# Side chains at the interface of a minibinder and a DUF1450 protein

The starting design was a helical minibinder of 92 residues, modelled with its third and fourth helices against the strands and neighbouring loops of a DUF1450 domain-containing protein from Staphylococcaceae. All structures and binding effects described here were computed, not measured.

Target sequence: MYTIVEFCNANMQKGTHDVYAQLDGNPGIDVVDYECTNNCGLCSKSYFVLVDGEIVAAKNSEQLLEKTYKRIDKNNQALDE

Starting binder sequence: SRRRALEAMSRMIRLMKSNPELFREFEREVIEAASSHEALIDVTRKHYRRFLKSMSSQELRREMILAAKLVFSQMEKDLDFAREFVREVARN

From binder helix 3, R45 reached target Y2, P27 and D30, while Y48, R49 and K53 lay across target I4, V32 and Y34. On helix 4, binder R61 met target Y34, R62 paired with target E54, and I65 covered target I4, E6 and D52. Further along, binder K69 sat among polar groups around target D52, L70 touched target L79, and F72 rested on target Y2.

Each mutant was made from the best design so far, called the current lead, and compared with it. All mutations were in the binder.

## 1. R61Q

R61Q was expected to reduce affinity. The arginine on helix 4 had rested against target Y34, whereas the glutamine mutant could not be placed reliably on the target. A shorter side chain ending in an amide may have covered the aromatic ring poorly. The starting design remained the current lead.

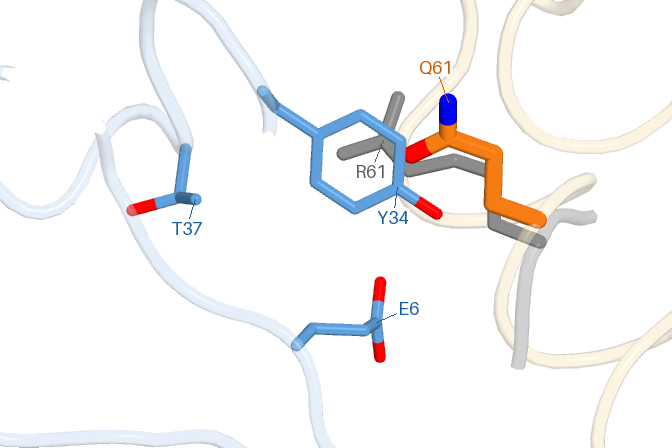
R61Q near target E6, Y34 and T37, with the old side chain in gray, the new one in orange and target residues in blue. Here and below, any dashes link polar atoms that lie close in one sampled model; a bond that most other predictions lack is treated as absent in the text.

## 2. F72V

F72V was expected to enhance affinity, and this mutant became the current lead. Valine on helix 4 kept the contact that phenylalanine had made with target Y2. Binder Y48 also gained packing against that tyrosine and hydrogen bonds to target Y2 and D30. The smaller side chain may have let the surfaces settle together more easily.

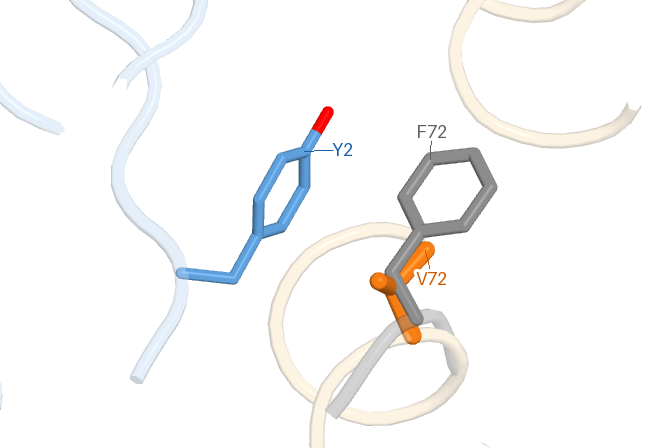
F72V beside target Y2.

## 3. I65V

Enhanced affinity was expected from I65V, which joined F72V in the current lead. Valine, one carbon smaller, still lay against target I4 and D52 but no longer reached E6. Binder Y48 lost its recently acquired contacts, so these were evidently dispensable. Lost contacts alone did not explain the gain, although a tight space under helix 4 might favor the smaller residue.

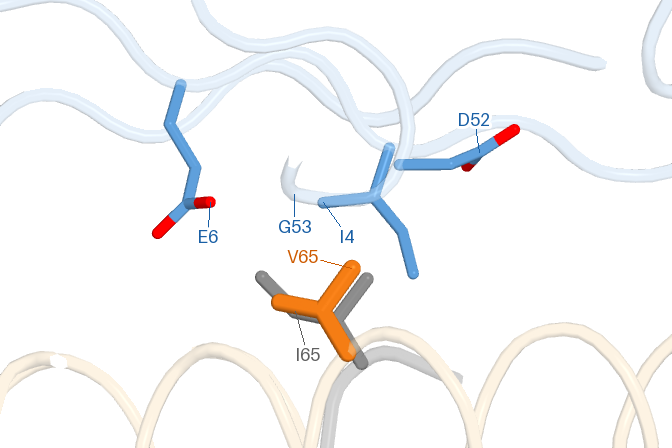
I65V with target I4, E6, D52 and G53.

## 4. R61I

R61I was expected to leave affinity about the same and was not kept. Isoleucine took over the packing against target Y34, and binder Y48 regained its contacts with target Y2 and D30. This suggested that position 61 could do without a positive charge if enough hydrocarbon met the ring.

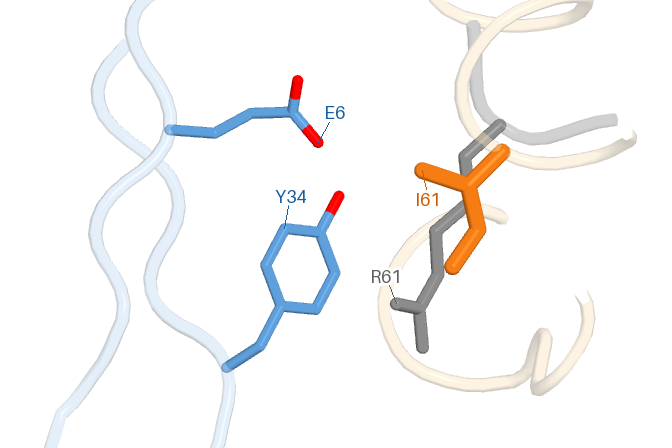
R61I next to target E6 and Y34.

## 5. E76I

Little change in affinity was expected from E76I, so the current lead stood. The glutamate on helix 4 had hydrogen-bonded to the backbone of target M1, while isoleucine only grazed target Y2. Binder R45 and Y48 gained hydrogen bonds to target Y2, but R45 lost its bond to target P27, and binder R49 lifted off target D30 and V32. These changes may have cancelled out.

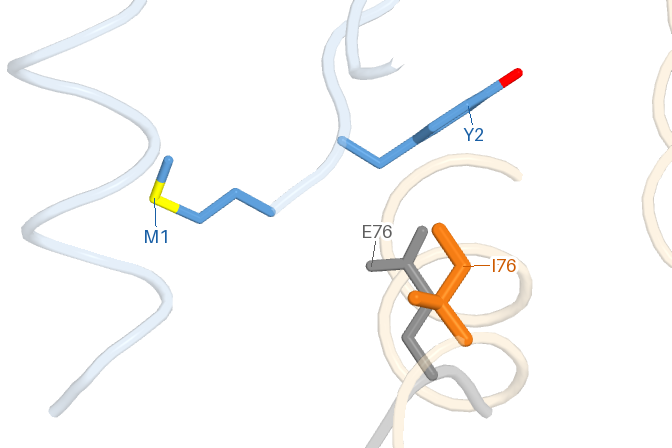
E76I near target M1 and Y2.

## 6. R61A

The R61A mutation was expected to reduce affinity and was set aside. Alanine lost the packing against target Y34 and found no lasting partner, although binder Y48 gained contact with target Y2. Given that isoleucine had been tolerated, a methyl group was probably too short for this site.

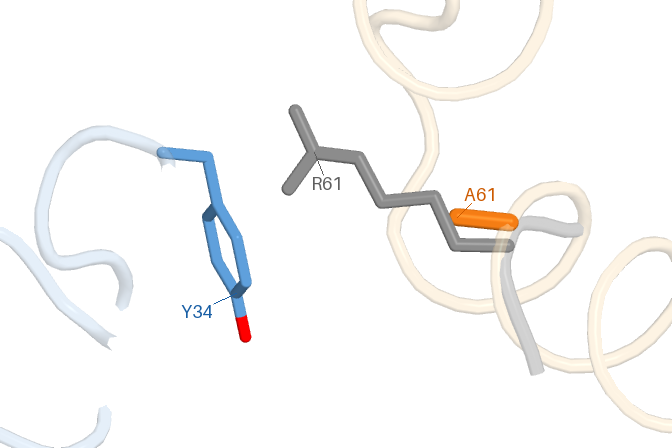
R61A beside target Y34.

## 7. R45F

Reduced affinity was expected for R45F, and arginine stayed. From helix 3, it had packed against target Y2, hydrogen-bonded to the backbone of P27 and formed a salt bridge with D30. Phenylalanine preserved only the packing. New contacts from binder Y48, K53 and K69 apparently could not make up for the missing polar interactions and the loss of binder R49's packing against target D30.

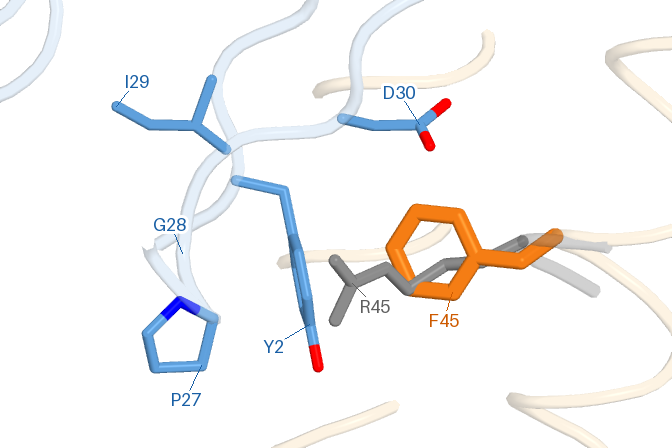
R45F with target Y2 and P27 through D30.

## 8. K69N

K69N was expected to reduce affinity and was not carried forward. The lysine on helix 4 had formed a salt bridge with target D52, packed against D52 and L79, and hydrogen-bonded to N76 and the Y2 backbone. Asparagine retained just the backbone bond, probably because it lacked both reach and charge. Binder Y48 gained contacts with target D30 without rescuing the mutant.

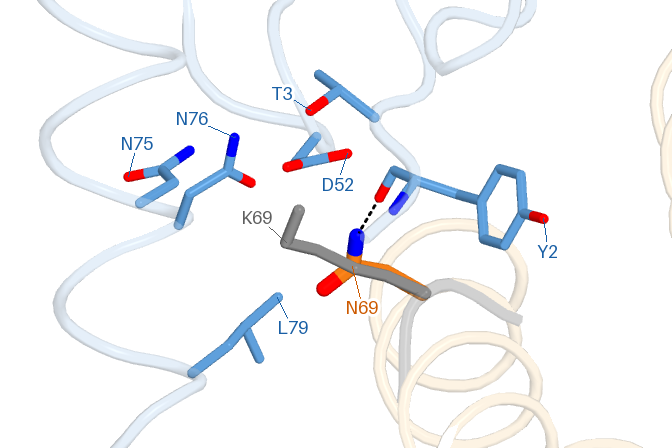
K69N among target Y2, T3, D52, N75, N76 and L79.

## 9. L52E

L52E was expected to reduce affinity sharply and was rejected. The leucine on helix 3 had only brushed target V32 and Y34, yet with glutamate no dependable model of the complex emerged. A likely reason was the cost of burying a carboxylate beside nonpolar side chains on an already acidic target. Light contact had not meant freedom to mutate.

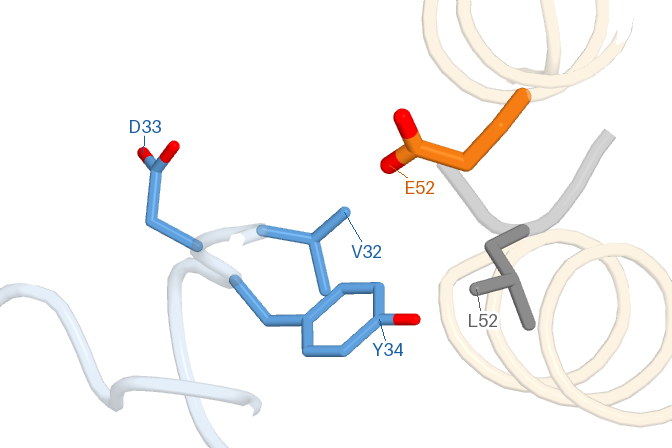
L52E facing target V32, D33 and Y34.

## 10. E76W

With E76W, predicted affinity was essentially unchanged, and glutamate was retained. Tryptophan gave up the hydrogen bond to the backbone of target M1 and made no persistent contact in return. Together with E76I, this suggested that the bond at the edge of the interface contributed little.

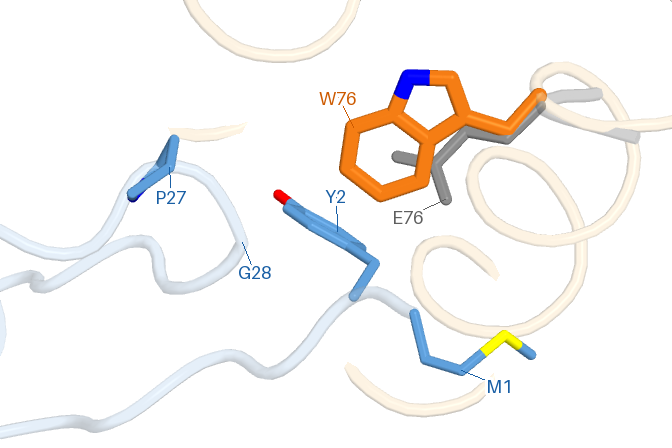
E76W near target M1, Y2, P27 and G28.

## 11. R45D

A large reduction in affinity was expected from R45D, which was discarded. Arginine had engaged target Y2, P27 and D30, but the aspartate mutant had no convincing bound arrangement. Reversing the charge probably turned attraction to target D30 into repulsion, which would explain a heavier penalty than with neutral phenylalanine.

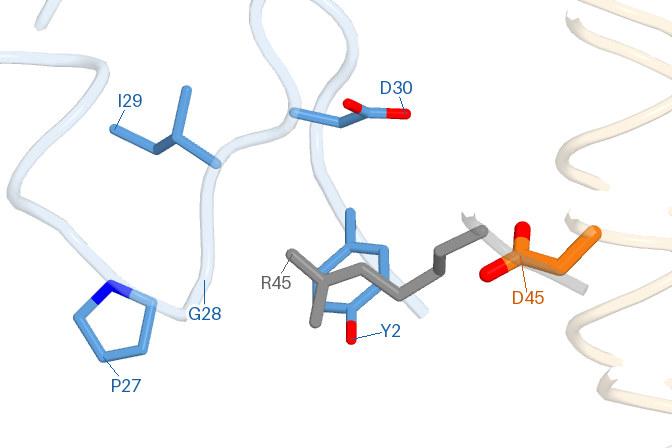
R45D beside target Y2 and P27 through D30.

## 12. R61L

R61L was expected to have little effect on affinity, and the current lead was unchanged. Leucine lay against target Y34, as arginine and isoleucine had. Since alanine and glutamine had fared worse, the shared requirement appeared to be a sizeable nonpolar surface, which arginine could supply through its long stem.

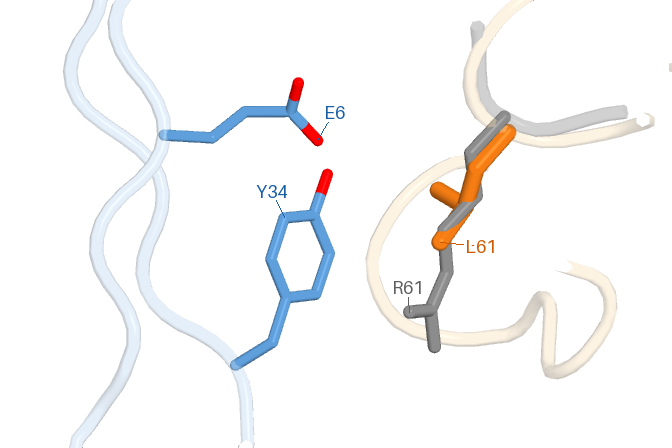
R61L with target E6 and Y34.

## 13. R45M

R45M was expected to reduce affinity and was dropped. Methionine packed against target Y2 and D30 but could form neither arginine's salt bridge nor its hydrogen bond to the P27 backbone. Elsewhere, binder Y48 gained contacts with target D30, and binder K69 lost its bond to target N76. Length and flexibility seemed insufficient without the charged tip.

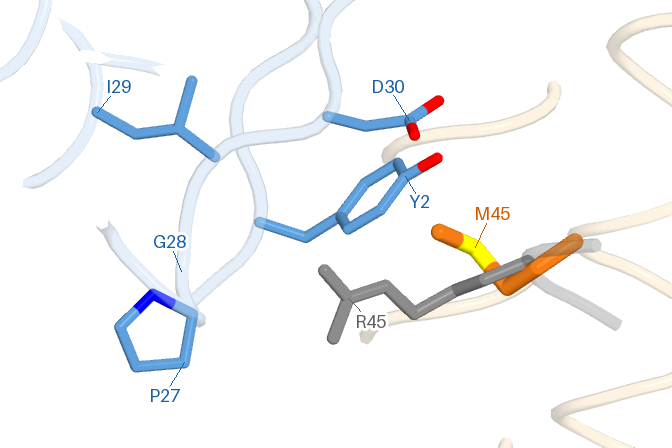
R45M near target Y2 and P27 through D30.

## 14. V65W

V65W was expected to reduce affinity greatly, so valine stayed. It had fitted against target I4 and D52, whereas tryptophan left the binder's placement uncertain. The bulky indole probably held helix 4 away from the target, consistent with the earlier preference for valine over isoleucine.

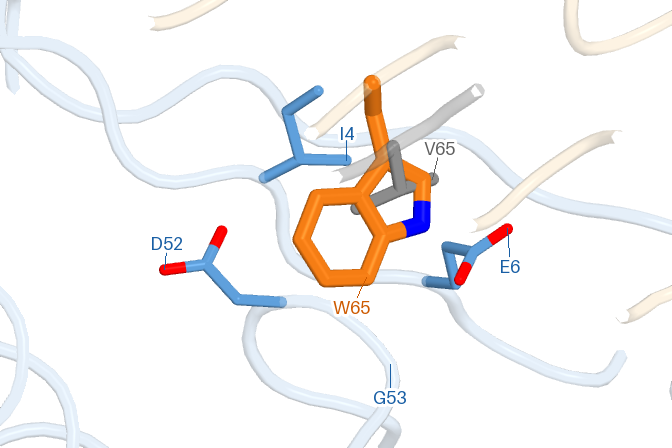
V65W among target I4, E6, D52 and G53.

## 15. K69Q

Affinity was expected to fall with K69Q, and lysine was kept. Glutamine still packed against target D52 and L79, but a hydrogen bond replaced the salt bridge to D52, and the bonds to target Y2 and N76 disappeared. Both neutral amides had now fallen short, pointing to a role for lysine's charged amino group.

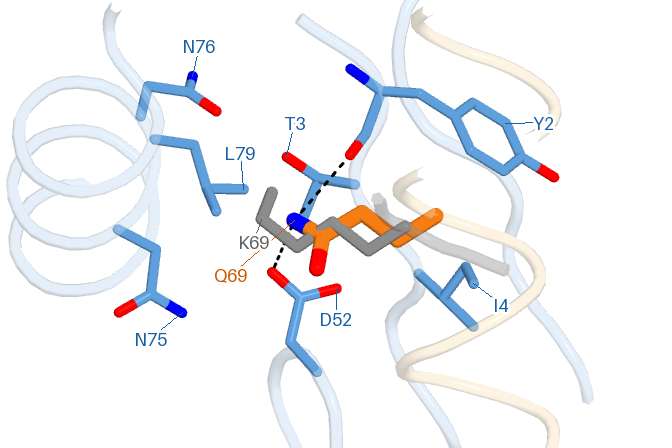
K69Q with target Y2, D52, N76, L79 and their neighbours.

## 16. Y48I

Y48I was expected to enhance affinity greatly, and it joined F72V and I65V in the current lead. The tyrosine on helix 3 had packed against target I4, while isoleucine only skimmed target Y2 and I4. The gains appeared elsewhere: binder R45 packed against target D30, binder L52 met target I4, and binder K69 hydrogen-bonded to target T3. Removing the large ring may have let both helices seat better.

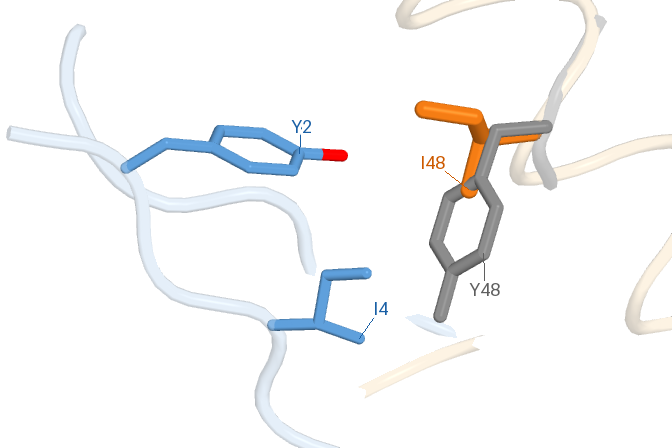
Y48I beside target Y2 and I4.

## 17. Q58L

No appreciable change in affinity was expected from Q58L, which was not adopted. The glutamine on helix 4 had hydrogen-bonded to the backbone of target T37. Leucine instead leaned on N38 in the same target loop, while binder L52 lost its packing against target Y34. The exchange appeared roughly even.

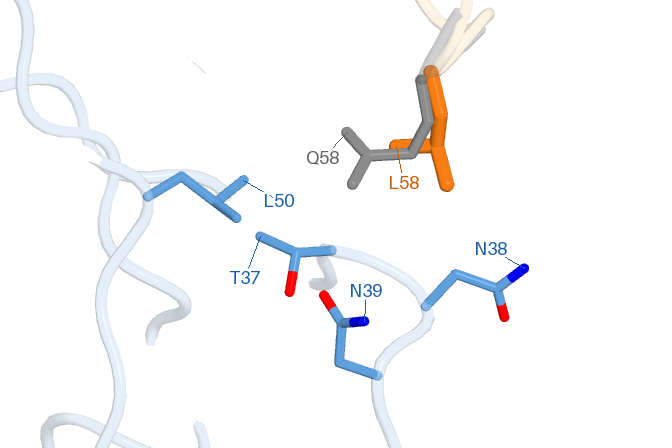
Q58L near target T37, N38, N39 and L50.

## 18. R49K

R49K left predicted affinity about where it was, and arginine remained. On helix 3, either residue packed against target D30 and V32 and formed a salt bridge with D30. A long stem ending in a positive charge seemed to serve equally well in both forms.

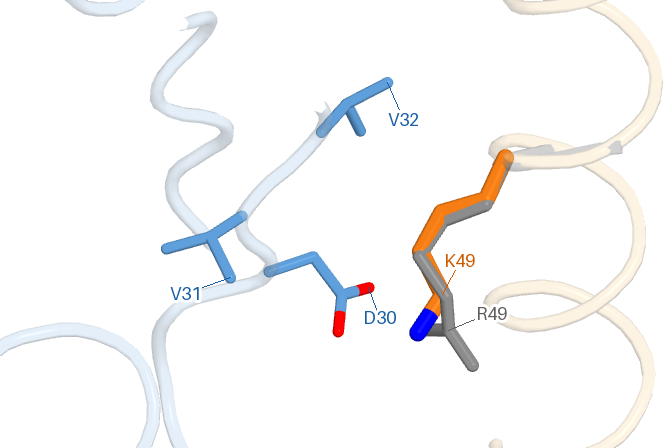
R49K facing target D30, V31 and V32.

## 19. Q58S

Q58S was expected to be roughly neutral for affinity and was not kept. Serine lost the hydrogen bond to the backbone of target T37 and made only slight contact with T37 and N38. As with leucine, the result suggested that little depended on this bond.

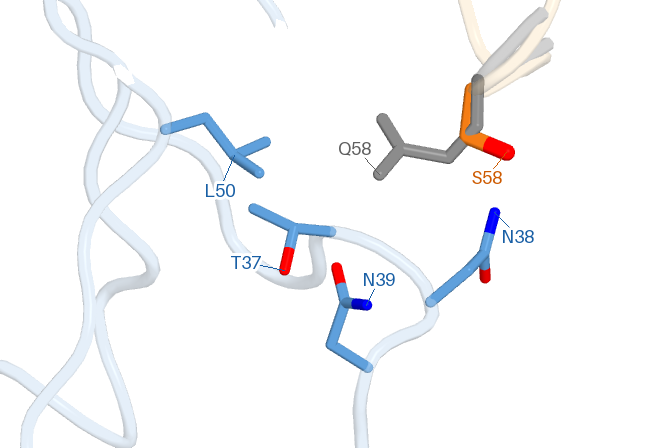
Q58S with target T37, N38, N39 and L50.

## The final design and what the target favors

The best design carried Y48I, I65V and F72V. Together these mutations were expected to enhance affinity greatly over the start, and the interface was modelled with confidence.

Final binder sequence: SRRRALEAMSRMIRLMKSNPELFREFEREVIEAASSHEALIDVTRKHIRRFLKSMSSQELRREMVLAAKLVVSQMEKDLDFAREFVREVARN

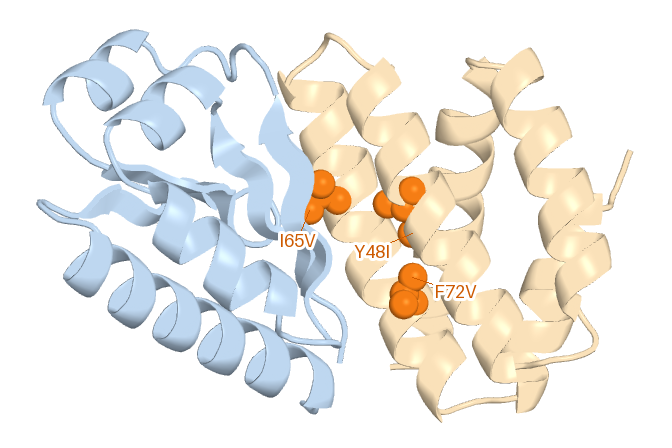
The final complex, with the target in pale blue, the binder in pale orange and side chains that differ from the start as orange spheres.

The predictions favored long, positively charged binder residues opposite the target's aspartates. Arginine at 45 paired with target D30 and lysine at 69 with target D52, each adding packing and backbone hydrogen bonding. Neutral replacements were disfavored at both sites, and an acid at 45 strongly so. Position 49 accepted arginine or lysine.

Around target Y2 and I4, the predictions favored compact, branched hydrophobic residues on the binder: isoleucine at 48 and valine at 65 and 72. Binder position 52 did far better with leucine than glutamate, and position 61 appeared to need enough hydrocarbon to cover target Y34, whether from arginine, isoleucine or leucine. Binder positions 58 and 76 tolerated the substitutions tried.

By these predictions, a binder should keep its charges at 45 and 69 and avoid aromatic bulk at 48, 65 and 72, negative charge at 45 and 52, and very small or neutral polar side chains at 61.